# Tuning a nanobody against a CENP-V/GFA domain

The target is a bacterial CENP-V/GFA domain-containing protein, or possibly one domain of it: MTTRTASCSCGQLRATCAGEPVRVSICHCLECQKRTGSIFAVQARFARDQVVAEGRSTAWTRVGDSGAAATFHFCPVCGSIAYWVMSAAPGFIAVPVGQFADPAFPSPHVSVYDERQHPWAMAAGELAMEHFF

The starting nanobody is: ELQLVESGGGLVQAGGSLTVSCAASGRTSRIFTMAWSRQAPGKERELVAGIEGERYTSYADTVKGRFTISRDNAKNTLYLQMNSLKPEDTAMYYCAAEVYDRGSDDDDAAYWGQGTQVTVSG

Structure prediction before any mutation:
């Protein structure tokens, strides 16, 4: 059984994930770009029972145009986001892939909001991904 | 836009089986995830099962080994096969879909059906 731990920069907020992620995706939407401070987000989705969160978090909820809500948990000490839950996908938890600090973490297989992709922001090599525009 | 319609609910004896289904119509090509949730009287809505694509499944502990979620992408239909039903499985069962919404700057949109009642008598 594989176990991976994502953590904030200061280490006090952690998400321990048992087993493989259900989905690993790239999201180019502008909200993901703003939230991460990067040119896209790379996120892993786990079933809720795969994840044990420890440490203190501050929660922030964003409600989109459809009424779907995402509740983000981030470290109140260092500001790093550690995981979030979404009303559109109850029973799943999303974890930023970068918070595992592991270049061997499974690669994404889905890319969404590709029309908002920075044209210079290409993945190294060829990835077999489904694309959504 | 996207519409979700559940069916197949009904009255069943404890130990029995039932399949509920959810037909999706409209903007179905943008569906990422589909899920079944349920709500019993006086309780909060809870996840039953989720599926991404046709293979990536997740189940609540209370239904693992008894329920099977599946999806036919060609027919845009989600299924929940419920076996070994117990009275505590009595609830309104809701279909949900997570979709990409081209007209939004936000993350995925959520759509919910109206629900189908499953009643398990002991």
């Amino acid at each position: 059984m594989t176990t991976r731990t994502a953590s904030c920069s200061c280490g006090q907020l952690r998400a321990t994930c048992a087993g493989e992620p259900v989905r690993v995706s790239i999201c180019h939407c502008l909200e993901c770009q703003k939230r991460t401070g990067s040119i896209f987000a790379v996120q892993a989705r786990f079933a809720r029972d795969q994840v044990v969160a420890e440490g203190r978090s501050t929660a922030w909820t964003r409600v989109g145009d459809s009424g779907a809500a995402a509740t983000f948990h981030f470290c109140p000490v260092c500001g790093s986001i550690a995981y979030w839950v979404m009303s559109a996908a109850p029973g799943f938890i999303a974890v930023p892939v970068g918070q595992f600090a592991d270049p061997a973490f499974p690669s994404p297989h889905v890319s969404v909001y590709d029309e908002r992709q920075h044209p210079w922001a290409m993945a190294a090599g060829e990835l077999a991904m489904e694309h959504f525009f | 836009e996207l519409q979700l319609v559940e069916s197949g609910g009904g009255l069943v004896q404890a130990g029995g089986s039932l399949t509920v289904s959810c037909a999706a119509s409209g903007r179905t090509s943008r569906i990422f995830t589909m899920a079944w949730s349920r709500q019993a009287p006086g309780k909060e809505r809870e996840l039953v099962a989720g599926i991404e694509g046709e293979r990536y499944t997740s189940y609540a502990d209370t239904v693992k080994g008894r329920f099977t979620i599946s999806r036919d992408n060609a027919k845009n239909t989600l299924y929940l096969q419920m076996n070994s039903l117990k009275p505590e499985d009595t609830a309104m069962y809701y279909c949900a879909a997570e979709v990409y919404d081209r007209g939004s700057d936000d993350d995925d949109a959520a759509y919910w059906g109206q629900g189908t009642q499953v009643t398990v008598s002991g």

Numbering runs sequentially along each chain and follows no antibody scheme. The nanobody's CDR1 and CDR2 sit near target V22, R23 and R45, with CDR1 also reaching the nonpolar surface at V112 and F132. Its acidic CDR3 stretches past target Y113, R116 and R62 to the loops around S66 and A88. Every structure here, and every gain, loss or tie, is computed rather than measured.

## The CDR3 loop and the CDR2 edge

Trial 1 is Y100T. Binder Y100, in CDR3, lies against target Y113 and F133 and hydrogen bonds to E115. The mutation is predicted to be detrimental to binding, so the starting design remains the current lead. The variant yields no reliable pose to inspect, but threonine is probably too short to cover the surface the ring occupies.

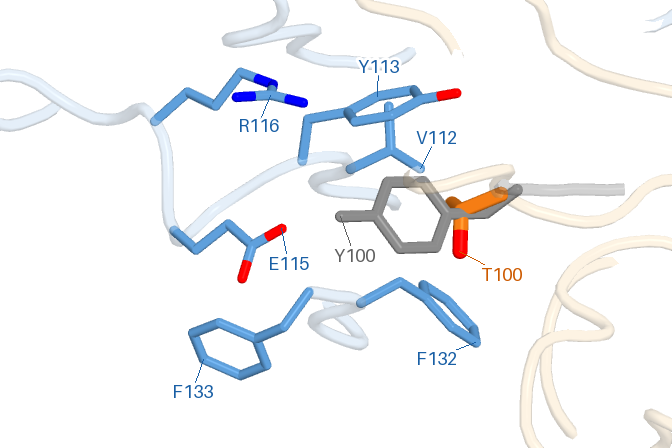
Y100T near target Y113, E115 and F133, with the old side chain gray, the new one orange and target residues blue. Each close-up shows one of several predicted models, with close polar atoms joined by dashes; some don't hold up in repeat predictions, and the text doesn't count them.

Trial 2 is D107E. Binder D107 touches target C29, pairs with R62 and makes a backbone hydrogen bond to Y113. Predicted affinity is higher, and the variant becomes the current lead. The glutamate takes different partners, resting on target C32 with a salt bridge to R35 and a hydrogen bond to Q43. The extra methylene likely brings that site within reach. CDR1 also shifts: binder R30 pairs with target E130, while binder T33 lets go of target R45.

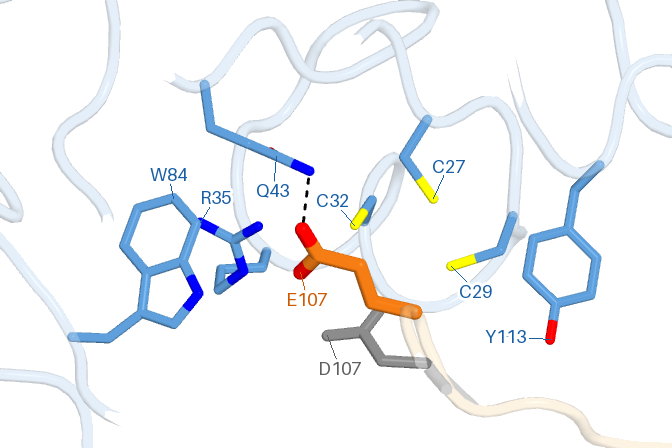
D107E among target C29, C32, R35 and Q43.

Trial 3, Y56F, removes the hydroxyl from a CDR2 ring that leans on target V22. In a word, the prediction is neutral, and the tyrosine stays. Phenylalanine keeps the same contact, suggesting that the hydroxyl adds little. The salt bridge from binder E107 to target R35 disappears in this model at no evident cost.

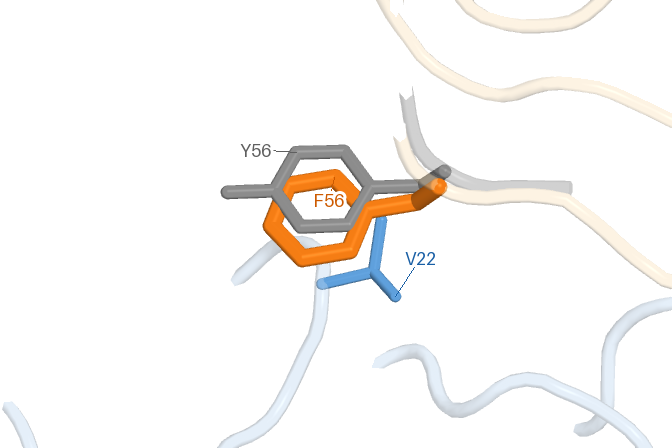
Y56F beside target V22.

Trial 4 is A110G, near the end of CDR3, where the alanine touches target A68 and its backbone hydrogen bonds to S66. The mutation is predicted to benefit binding greatly, and it joins the current lead. Glycine keeps the backbone bond and gives up the A68 contact, while binder A35 gains packing on target P90, and binder E98 on target A88 and A89. My reading is that losing the methyl, or freeing the backbone, lets the nanobody settle against that target loop.

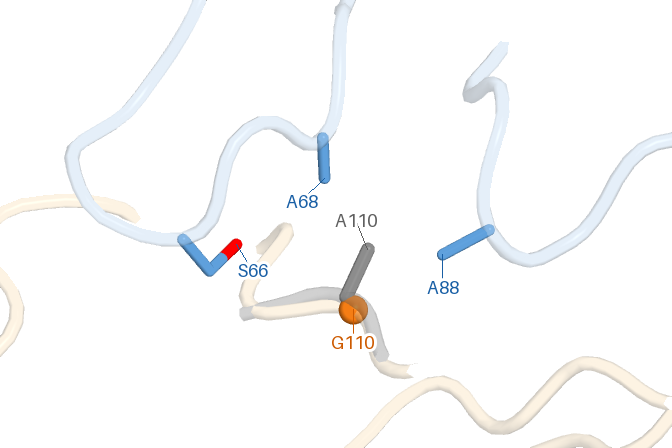
A110G with target S66, A68 and A88.

## The surface around target V112 and F132

Trial 5 is F32D. In CDR1, binder F32 lies against target R23, V110, V112 and F132. Modelled affinity is far lower than the current lead's. Aspartate forms a salt bridge with target R23 but loses the hydrophobic contacts. An ion pair apparently cannot repay the lost packing and the cost of putting a charge beside nonpolar groups.

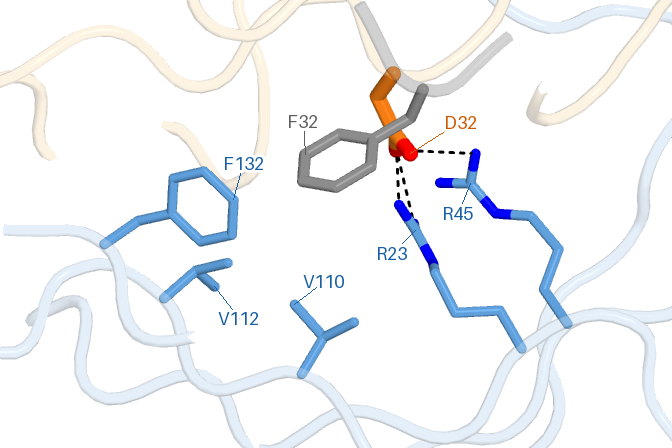
F32D against target R23, V110, V112 and F132.

Trial 6 is Y100E. In the current lead, binder Y100 contacts target V112, Y113, F132 and F133, and hydrogen bonds to the F133 backbone. The computed verdict is far worse. Glutamate holds only target V112 and F132, and the salt bridges from binder R30 to target E130 and from binder E98 to target R23 are lost. Taken with Y100T, this suggests that the position needs a broad ring to meet its aromatic neighbours.

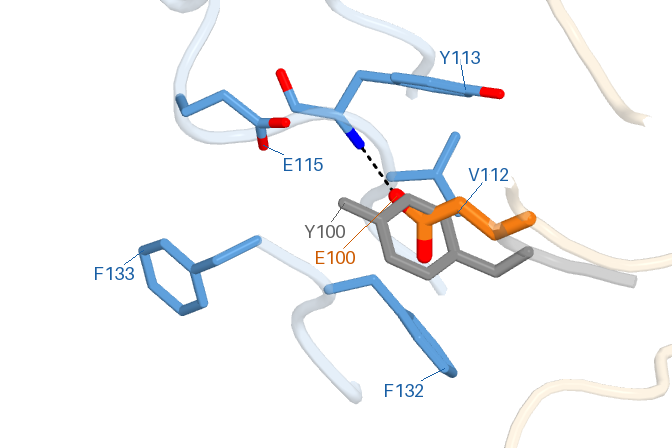
Y100E with target V112, Y113, F132 and F133.

## The acidic stretch of CDR3

Trial 7 is D106E/D108G. Binder D106 pairs with target R62, touches G64 and bonds through its backbone to Y113, while binder D108 only grazes target A68 and M86. Together the mutations are predicted to help binding, and both are carried forward. Binder E106 gives up target R62 but lies along G64, D65 and S66, hydrogen bonding to S66 despite the nearby negative charge of D65. Binder G108 makes only glancing contact, and the backbone of binder G103 gains bonds to target E115 and R116. Longer reach and a more flexible loop could both contribute, but the trial cannot separate them.

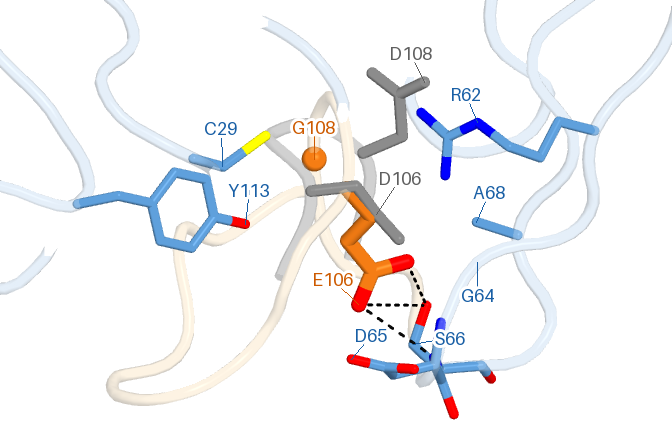
D106E/D108G near target R62, G64, D65, S66 and A68.

Trial 8 is E98W/D105F. Binder E98 forms salt bridges with target R23 and R45 and touches A88 and A89. Binder D105 pairs with target R116 and has hydrogen bonds to L30 and D65. Expected affinity falls far below the current lead's, and no dependable pose emerges. Replacing arginine-paired acids with bulky rings plausibly spoils both charge matching and fit, though neither mutation can be blamed individually.

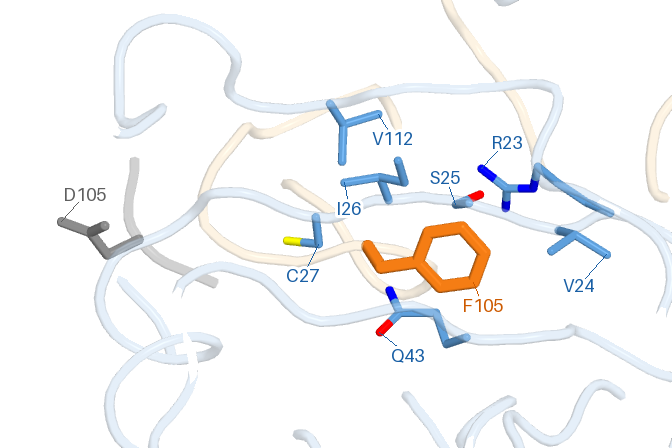
D105F, with the variant laid onto the earlier design's pose, shown with target R23, S25, C27, Q43 and V112.

Trial 9 is D105E/E106N. Binder D105 holds target L30, D65 and R116, and binder E106 runs along target G64 to S66. In a word, the prediction is worse. Binder E105 moves over to that stretch, abandoning target L30 and R116, while binder N106 turns to target R35 and F72, which binder E107 loses. The loop seems to rearrange into a poorer set of pairings, and either mutation could be responsible.

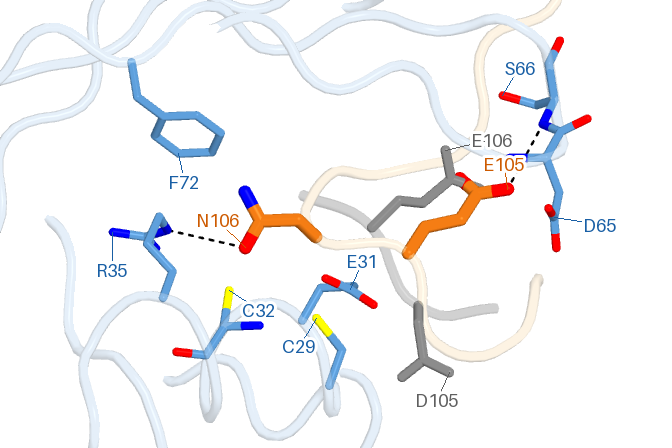
D105E/E106N among target R35, D65, S66 and F72.

## CDR1 and the target's C-terminal strand

Trial 10 is R30F. Binder R30 makes a salt bridge with target E130 and rests on F132. The mutation is predicted to be neutral for binding, so the current lead stands. Phenylalanine keeps the F132 contact without the charge pair. Perhaps that salt bridge is worth little, as is common at protein surfaces, or aromatic packing makes up for it.

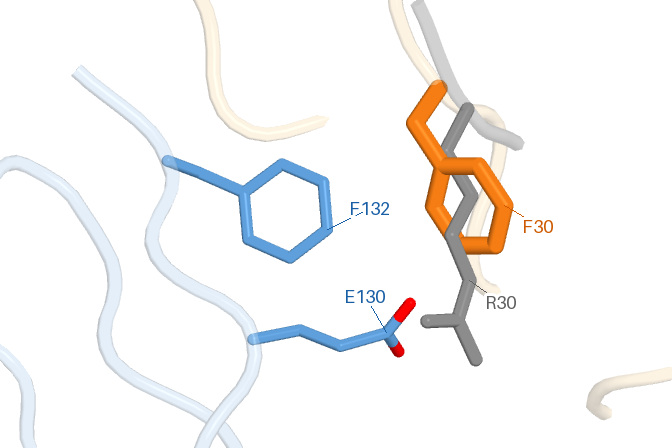
R30F beside target E130 and F132.

Trial 11 is F32M, replacing the binder ring that now contacts target R23, V110 and F132. Predicted affinity is lower than the current lead's. Methionine retains only target R23. Since both methionine and aspartate lose the nonpolar patch, I infer that the ring's shape matters as well as its hydrophobicity.

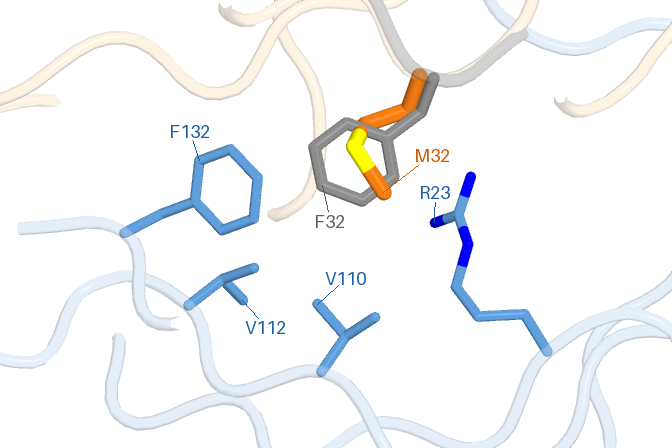
F32M with target R23, V110, V112 and F132.

## Around the target's M86 to F92 segment

Trial 12 is G108V. Binder G108 just brushes target S66, A68, A88 and Y113. The computed result, in short, is worse. Valine gains a contact with target M86, but binder T33 and E52 lose their polar bonds to target R45, and binder Y100 trades its hydrogen bond to target R23 for one to F133. A branched side chain may constrain the loop enough to disturb distant contacts.

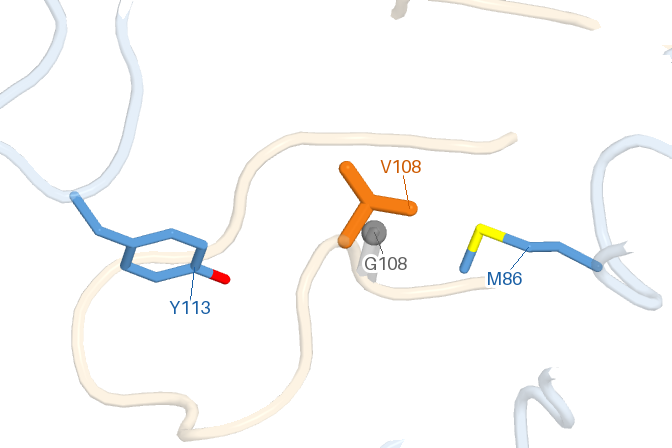
G108V near target M86 and Y113.

Trial 13 is S58V, in CDR2, where the serine touches target G91 and hydrogen bonds to its backbone. The mutation is expected to leave binding about the same, and it is not kept. Valine lies against target G91 and F92, so added nonpolar contact probably offsets the missing hydrogen bond.

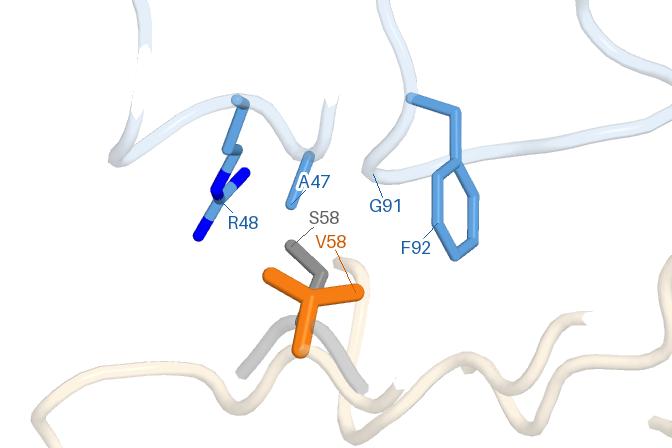
S58V with target A47, R48, G91 and F92.

Trial 14, S58R, replaces the same binder serine beside target G91. Modelled affinity is far lower than the current lead's. Arginine contacts target G91 and R48 and forms no salt bridge with nearby D49. The packing lost elsewhere matches what S58V loses harmlessly, so the likelier cause is a bulky positive side chain next to target R48.

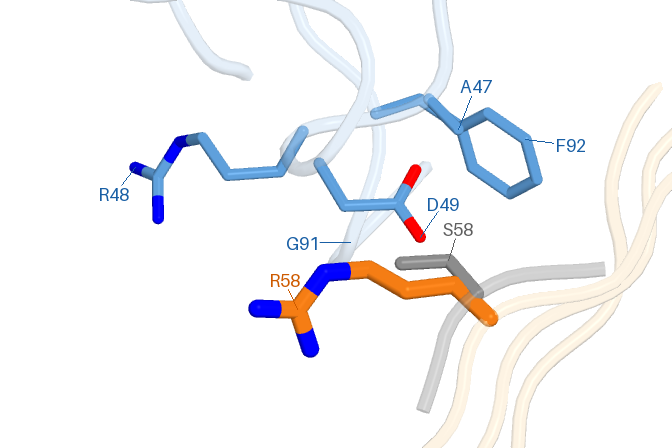
S58R near target R48, D49 and G91.

Trial 15 is E98K/G110I. Binder E98 pairs with target R23 and R45, and the backbone of binder G110 bonds to target S66. Summed up, the prediction is far worse, and the variant cannot be placed with confidence. Lysine would face positive charges, and isoleucine would add bulk where glycine already outperforms alanine. Both explanations are plausible, but neither mutation is tested alone.

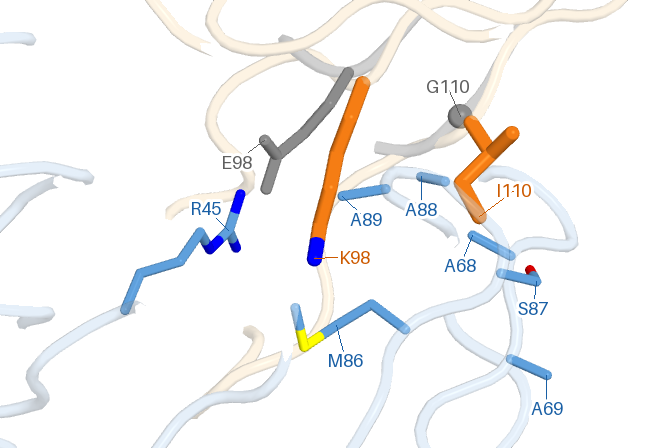
E98K/G110I laid onto the earlier design's pose, with target R45, A68, A88 and A89.

## The whole interface

The best design comes from trial 7 and carries D106E/D107E/D108G/A110G. It is predicted to bind far better than the starting nanobody, and its interface is modelled with confidence.

Its sequence is: ELQLVESGGGLVQAGGSLTVSCAASGRTSRIFTMAWSRQAPGKERELVAGIEGERYTSYADTVKGRFTISRDNAKNTLYLQMNSLKPEDTAMYYCAAEVYDRGSDEEGAGYWGQGTQVTVSG

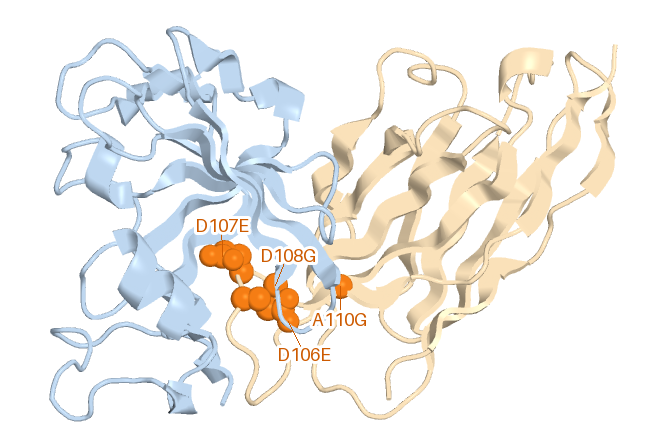
The final complex, with the target pale blue, the binder pale orange and the side chains that differ from the start as orange spheres.

The predictions favor aromatic rings at binder positions 32 and 100, covering the target surface formed by V110, V112, Y113 and F132. They also favor acids facing the target's arginines: binder E52 and E98 at target R23 and R45, binder D105 at target R116, and the longer glutamate at binder position 107, which reaches target R35. Of these acids, only position 107 is tested alone. Glycine is preferred at binder position 110 and, over valine, at 108, where it accompanies a glutamate at 106 that bonds to target S66.

The binder has some latitude at positions 30 and 56, which accept phenylalanine, and at 58, which accepts valine. The predictions argue against trading the rings at 32 and 100 for smaller, flexible or acidic side chains, placing arginine beside target R48, or filling CDR3's acidic and glycine positions with bulky or positive residues.